Substitutions in a nanobody against the copper chaperone PCu(A)C

An arginine on a strand of the copper chaperone PCu(A)C from Sphingomonas offers a binder both a positive charge and hydrogen bonds. Nearby lie a glycine-rich loop and a surface bearing methionines, a histidine and a tyrosine. Here a nanobody is altered against this site, and every structure and change in binding is computed, not measured.

Target sequence, possibly a single domain: MRFFSLLALPLLATAAAPAQGPAVHVTGWARATVPGQTGSAAYLSIHNGQRTADRLLAVATPAAAKATIHTTSTAGGVVRMRAAGPLPVGAGQMVEMKPGGMHVMLTGLKAPLRVGQQLPLTLRFQRGGLVRTSVPISLEGGGGGHRH

Starting nanobody: EVQLQASGGGFVQPGGSLRLSCAASGYLFRYLDIGWFRQAPGKEREFVSAISGRSGSLTYYADSVKGRFTISRDNSKNTVYLQMNSLRAEDTATYYCAPGPDVGIIRLLGFYKYWGQGTQVTVSS

The two are predicted to dock like this:
């Protein structure tokens, strides 16, 4: 009779990443338009609730032909606007967009953006995947609604 | 079609001053980011200055006008002003005002299509 030595396989400690709620939380607002405007801006607040960094790769909305992230910079007193590449969002980081700074530029609006409506957005994150949200369309920032 | 109304142009000597006004009716005007633009004959329209809506806390100037021009607003009068000091012959142009999507990108033309007649500024020696 042969002795079979069963090598006990070590229990794989499956430290699977916890299946938490949304990896990234997105809020914000979009600027309402007046007649004659063909573009607008949205200002997002992005919170990465995970312990790992992520990157926002793309933004889309059915309300516009394009939605692109733009930044401003100042060099020698000159304000410059440029399309940003993928936006890094560090572990636990909150990235806030504000008028005159970073924003989502909306071009080719399919209809006016009216106060009281919601702007649907889809954000594609490298790690967090697709995040679908909507933001209020308003006249001024700060989402004003929590105070009122 | 809604148009912002630019006014206050005139004929001045070099070193003189003028104040332009941009106005419209309705409460929405105080929330708009407003830009000033100018166009000389045979040249493209160019950005001059911009102010953010409501408080007007953000202001921007083209390099050619920094230190000479001041943008401001009075929301009680639904008016944005451009104070132009130390005027030069190169400031001669038709001046226009327009809303934009964001005060940081308002210098980009093409976000507004209802330009008015503007107001003529002539600086002559």
């Amino acid at each position: 009779m042969r002795f079979f030595s069963l090598l006990a396989l070590p229990l794989l400690a499956t430290a699977a990443a916890p299946a938490q709620g949304p990896a990234v939380h997105v809020t914000g607002w979009a600027r309402a338009t007046v007649p004659g405007q063909t573009g607008s801006a949205a200002y997002l607040s992005i919170h990465n609730g995970q312990r790992t960094a992520d990157r926002l790769l793309a933004v889309a909305t059915p309300a516009a032909a394009k939605a692109t992230i733009h930044t401003t910079s100042t060099a020698g007193g000159v304000v410059r606007m440029r399309a940003a590449g993928p936006l890094p969002v560090g572990a636990g980081q909150m990235v806030e967009m504000k008028p005159g700074g970073m924003h989502v530029m909306l071009t080719g609006l399919k209809a006016p953006l009216r106060v009281g409506q919601q702007l649907p957005l889809t954000l594609r994150f490298q790690r967090g995947g697709l995040v679908r949200t909507s933001v209020p369309i308003s006249l001024e920032g700060g989402g004003g609604g929590h105070r009122h | 079609e809604v148009q912002l109304q630019a006014s206050g142009g005139g004929f001045v000597q070099p070193g003189g001053s003028l104040r332009l006004s941009c106005a419209a009716s309705g409460y929405l005007f105080r929330y708009l980011d407003i830009g000033w633009f100018r166009q000389a004959p045979g040249k493209e329209r160019e950005f001059v200055s911009a102010i953010s809506g409501r408080s007007g806390s953000l202001t921007y100037y083209a390099d050619s006008v920094k230190g000479r021009f001041t943008i401001s607003r009075d929301n009680s009068k639904n008016t944005v002003y451009l104070q132009m000091n130390s005027l030069r012959a190169e400031d001669t142009a038709t001046y226009y005002c327009a809303p934009g999507p964001d005060v940081g990108i308002i210098r980009l033309l093409g976000f507004y299509k209802y330009w008015g007649q503007g107001t003529q500024v002539t600086v002559s020696s």

Numbering runs sequentially along each chain, without an antibody scheme. Initially, binder D33 in CDR1 forms a salt bridge with that arginine, target R31, while CDR3 makes most of the contacts. Each design alters the parent sequence, meaning the best so far.

With G100L in CDR3, predicted binding improves over the starting nanobody. The glycine's backbone hydrogen bond to target Q37 disappears, and leucine only grazes target R31 and Q37. However, binder E1, P99 and P101 gain packing on target P35, V34 and G39, respectively. Replacing a flexible glycine may help settle the loop. This becomes the parent sequence.

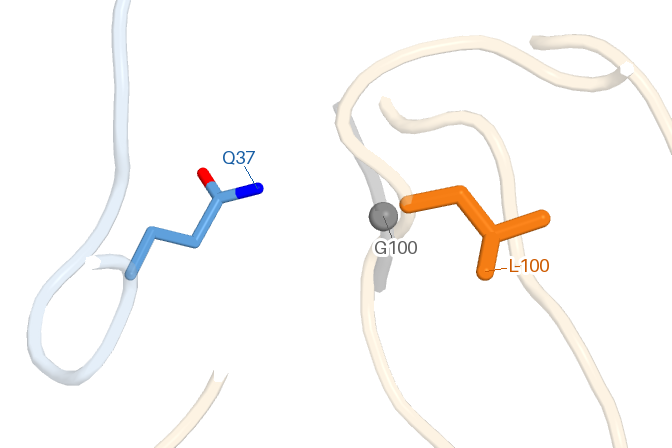
G100L beside target Q37, with the old side chain in gray, the new one in orange and target residues in blue. These views use one predicted model apiece and draw its polar contacts as dashes; a bond that most other predictions lack is treated as absent in the text.

Benchmarked against the parent sequence, D102L in CDR3 ranks far lower for predicted binding. Aspartate hydrogen-bonds to target Y43 and the backbone of target G100. Leucine packs on target A41, M81 and H103, but its side chain cannot accept hydrogen bonds, which probably explains the loss. The aspartate stays.

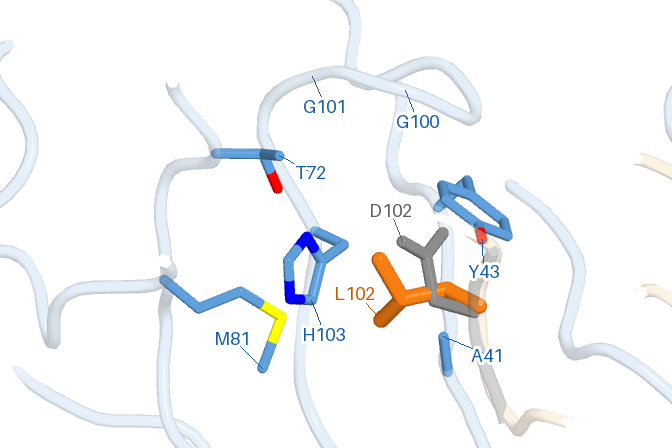
D102L among target A41, Y43, M81, G100 and H103.

The variant combining D33E in CDR1 and K113H in CDR3 is predicted to be a far weaker binder than its parent. The longer glutamate preserves the salt bridge with target R31. Histidine, however, loses the lysine's packing and backbone hydrogen bond to target G36, and binder Y114 leaves target P35. Disruption along this loop is a plausible cause, though neither substitution is tested alone. Both are dropped.

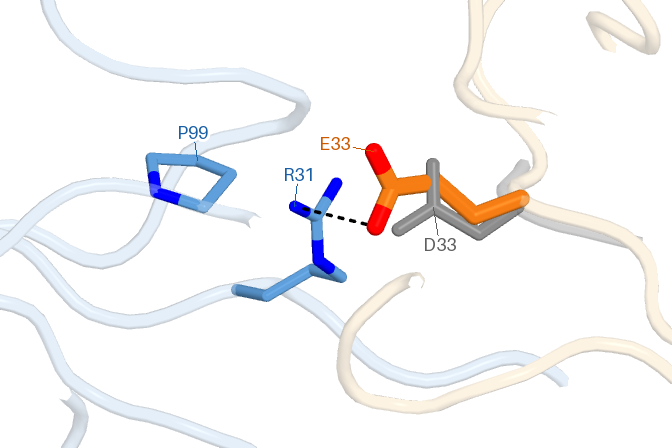
D33E with target R31 and P99.

According to the prediction, P101L with I105T, both in CDR3, makes the binder worse at holding the target. Leucine adds packing on target A41 and M105 but lacks the proline's backbone hydrogen bond to target R31. Threonine, smaller than isoleucine, keeps target M81 and loses M105. Binder G110 also loses its hydrogen bond to target T38. These losses may outweigh the added packing, and the parent is retained.

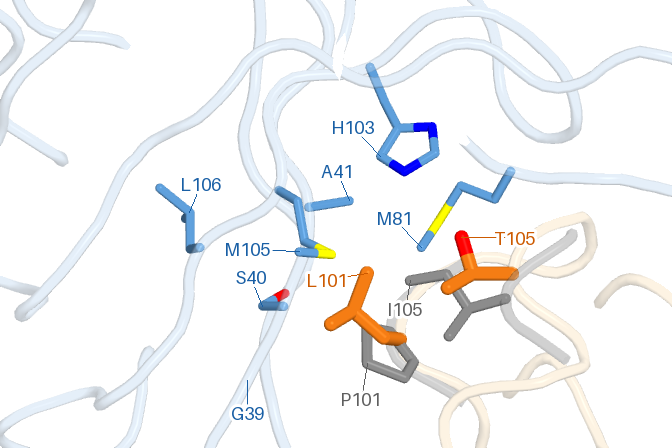
P101L and I105T near target G39, S40, A41, M81 and M105.

When L32F in CDR1 accompanies K113L in CDR3, predicted binding deteriorates sharply. Phenylalanine packs on target V34 as leucine did, and the new L113 preserves the backbone hydrogen bond to target G36. Yet binder P99, Y112 and Y114 lose packing on target Q37, G36 and P35, respectively. The damage may therefore come through neighboring residues, and the pair is discarded.

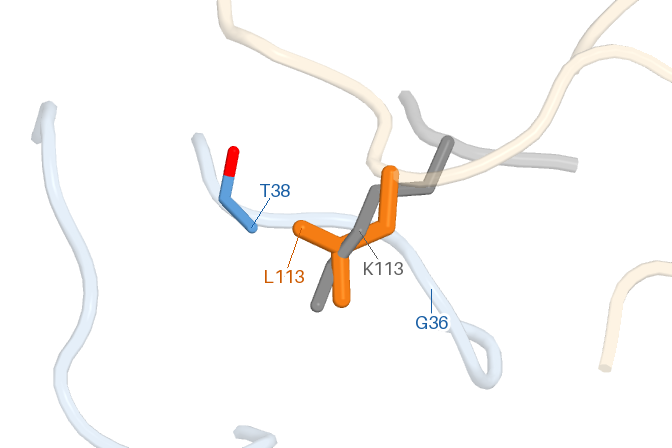
K113L beside target G36 and T38.

The CDR3 pair P101L and I106P ranks below the parent sequence in the prediction. This time L101 keeps the backbone hydrogen bond to target R31 and adds target M105, while P106 packs on target V79, which isoleucine only brushed. Binder E1 loses target P35, but the contacts do not clearly explain the decline. Neither substitution is kept.

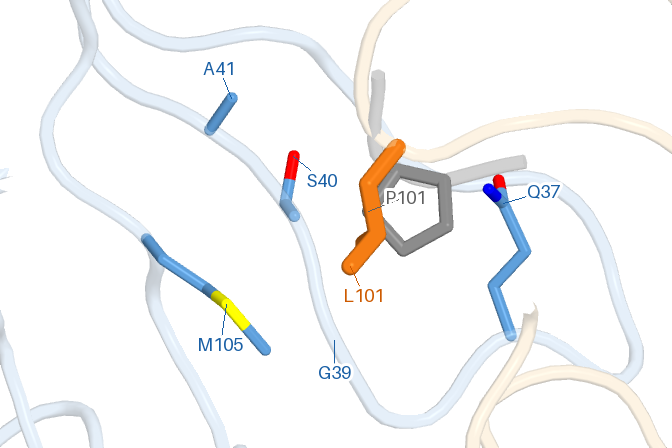
P101L near target Q37, G39, S40, A41 and M105.

The variant with L28I in CDR1 and G104A in CDR3 is a stronger predicted binder than its parent. Isoleucine retains the leucine's packing on target L139 and adds V34. Alanine packs on target T72 and G100, which glycine hardly reached. Both changes plausibly improve the fit with small nonpolar surfaces, although their contributions cannot be separated. Both enter the parent sequence.

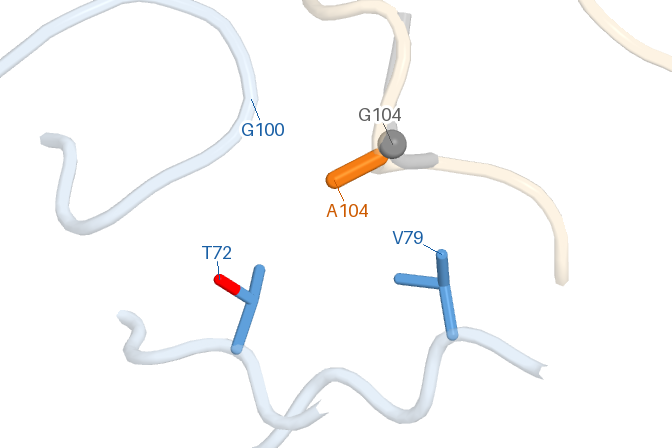
G104A with target T72, V79 and G100.

L100T together with A104Q, both in CDR3, is predicted to loosen the binder's hold. Threonine, like leucine, only skims target R31 and Q37. Glutamine goes beyond alanine's packing to hydrogen-bond with target T72 and the backbone of target G100, but binder D102 loses packing on target Y43 and P99. New hydrogen bonds may not pay for disturbing that aspartate. The parent stands.

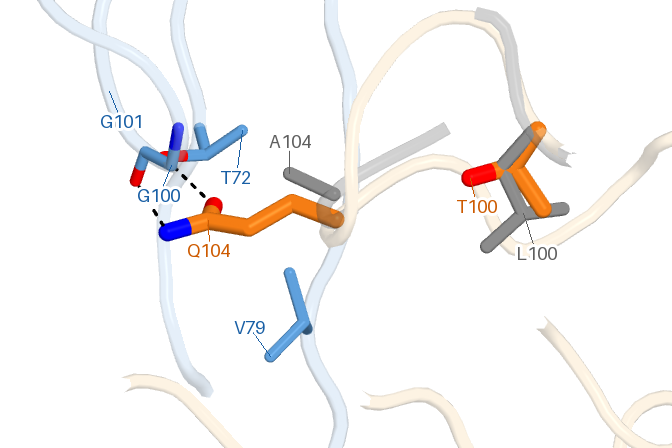
A104Q and L100T, shown with target T72, V79, G100 and G101.

With Y112I in CDR3, computed binding falls below that of the parent sequence. Tyrosine packs on target G36 and Q37, whereas isoleucine reaches only Q37. Binder K113 and Y114 also lose packing on target G36 and P35. A flat ring probably suits the exposed backbone of this loop better than a branched side chain does, so tyrosine remains.

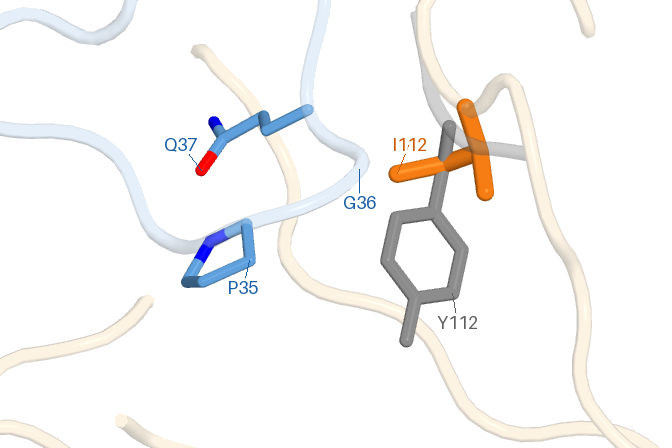
Y112I beside target P35, G36 and Q37.

Benchmarked against the parent sequence, R107Y with L108F in CDR3 ranks about equally for predicted binding. Arginine has no stable contact in the parent, while tyrosine hydrogen-bonds to the backbone of target V79. Phenylalanine extends the leucine's packing from target M105 to T107. The extra contacts bring no evident benefit, and the pair is not adopted.

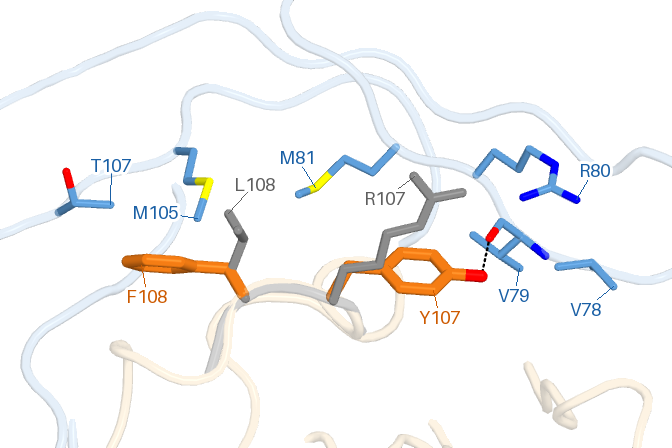
L108F and R107Y near target V79, M81, M105 and T107.

The CDR3 variant carrying P101F and F111G is a roughly equivalent binder in the prediction. F101 reproduces the proline's contacts with target R31, G39 and S40. G111 gives up the ring's packing on target G39, M105 and T107 but preserves the backbone hydrogen bond to target T38. Binder L100 gains a backbone hydrogen bond to target Q37 and binder L109 packs on target M105, perhaps compensating. The parent is unchanged.

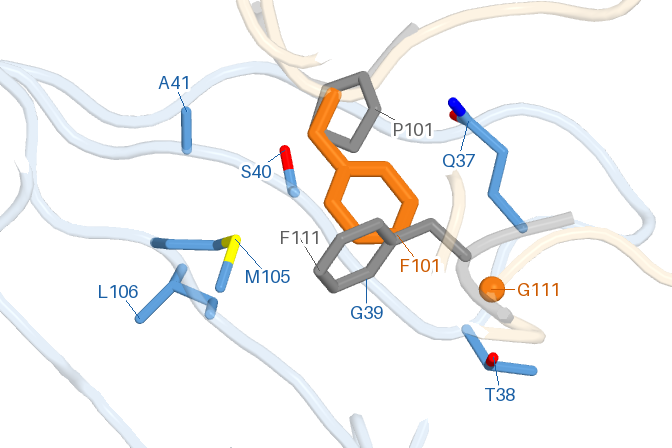
P101F and F111G among target Q37, T38, G39, S40 and M105.

According to the prediction, R54H in CDR2 with Y114R in CDR3 leaves the binder worse at holding the target. Histidine reduces the salt bridge with target E140 to a hydrogen bond. The new R114 finds no lasting contact where tyrosine covered target P35 and G36. Losing either the charge pair or the ring could be responsible, and both substitutions are set aside.

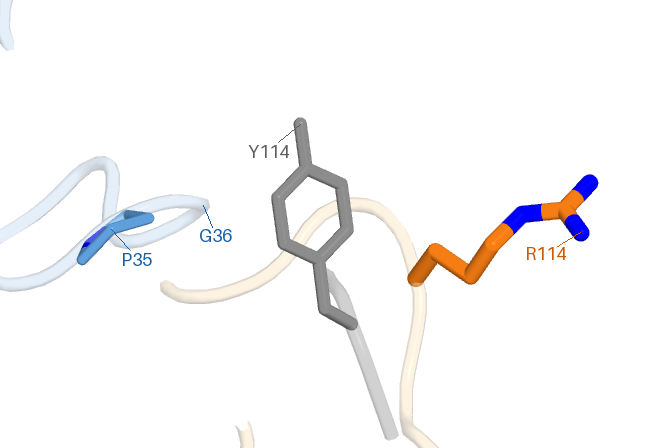
Y114R beside target P35 and G36.

With L100Q in CDR3, predicted binding holds steady. Glutamine makes the same glancing contact with target R31 and Q37 as leucine. This suggests that the earlier gain here owes more to replacing glycine than to hydrophobic packing. Leucine stays in the parent.

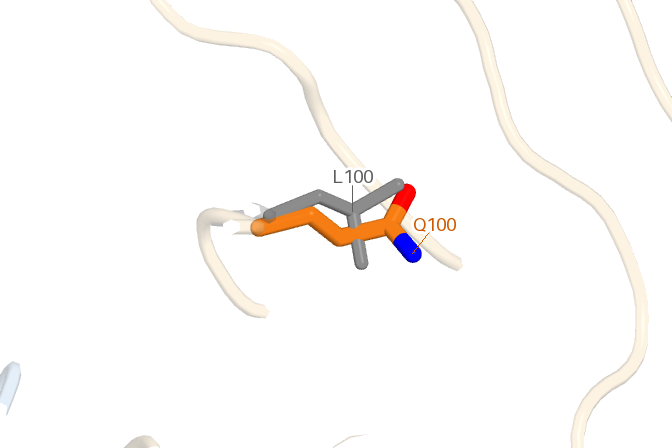
L100Q, with no target residue close enough to be drawn.

I28K in CDR1 ranks about level with the parent sequence for computed binding. Lysine still packs on target L139, presumably through its hydrocarbon stem. It loses target V34, which binder Y27 picks up, possibly offsetting the loss. Isoleucine is retained.

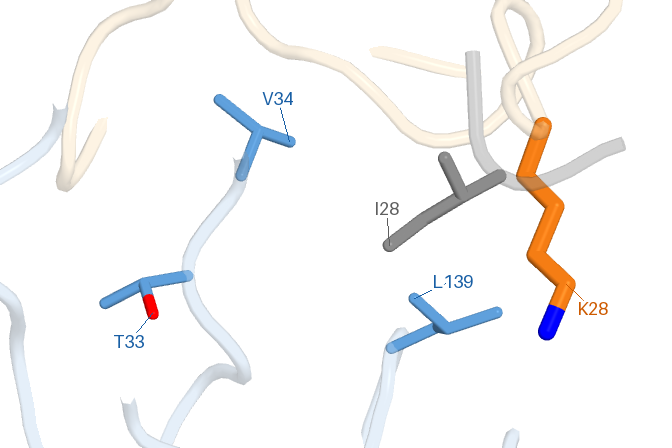
I28K near target T33, V34 and L139.

The variant with I105Q and L108P in CDR3 is predicted to bind more strongly than its parent. Glutamine keeps the isoleucine's packing on target M81 and M105 but loses H103, and proline gives up the leucine's contact with M105. Meanwhile, binder P101 gains target M105 and binder D102 regains packing on target H103. Proline may restrain the loop in a favorable shape, though neither substitution is isolated. Both are carried forward.

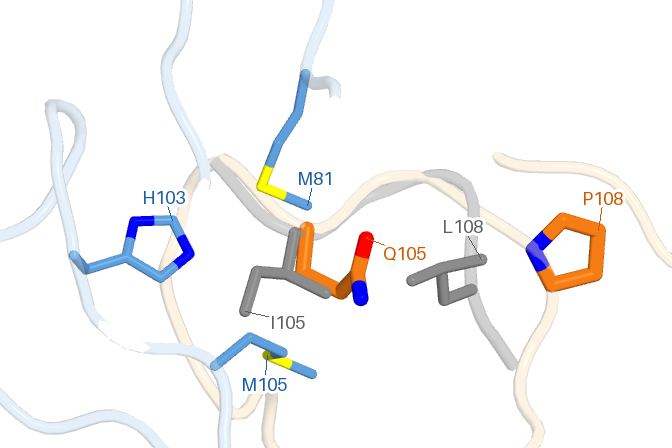
I105Q and L108P with target M81, H103 and M105.

This design is the best overall. It carries L28I, G100L, G104A, I105Q and L108P, ranks far above the start for predicted binding, and has a confidently modelled interface.

Final nanobody: EVQLQASGGGFVQPGGSLRLSCAASGYIFRYLDIGWFRQAPGKEREFVSAISGRSGSLTYYADSVKGRFTISRDNSKNTVYLQMNSLRAEDTATYYCAPLPDVAQIRPLGFYKYWGQGTQVTVSS

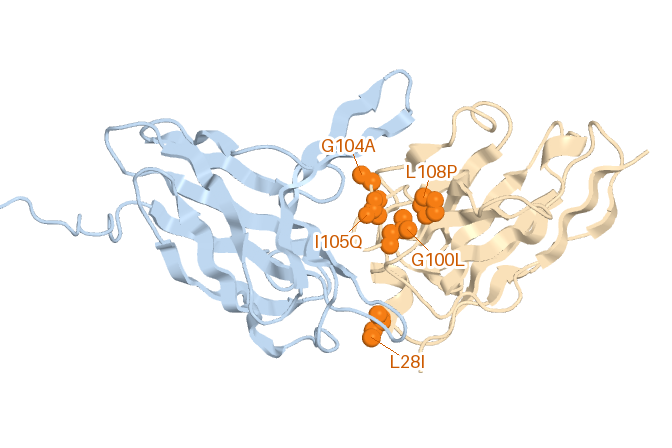
The whole final complex, with the target in pale blue, the binder in pale orange and side chains that differ from the start as orange spheres.

The predictions favor a binder with a hydrogen-bond acceptor, here D102, facing target Y43 and the backbone of target G100. They also favor close coverage of target P35 through T38, with rings at binder positions 112 and 114 and backbone hydrogen bonds from positions 110, 111 and 113. The best design keeps binder D33 and R54 paired with target R31 and E140, although the value of these salt bridges is not tested separately.

Around this core, the predictions favor leucine or glutamine over glycine at binder position 100. With less certainty, because they come from paired substitutions, they favor a small side chain at 104, one long enough to span target M81 and M105 at 105, and proline at 108. Binder position 28 accepts isoleucine or lysine against target L139. They argue against a hydrophobic replacement for binder D102 and against changes that pull binder Y114 off target P35, a loss seen only in designs with weaker predicted binding.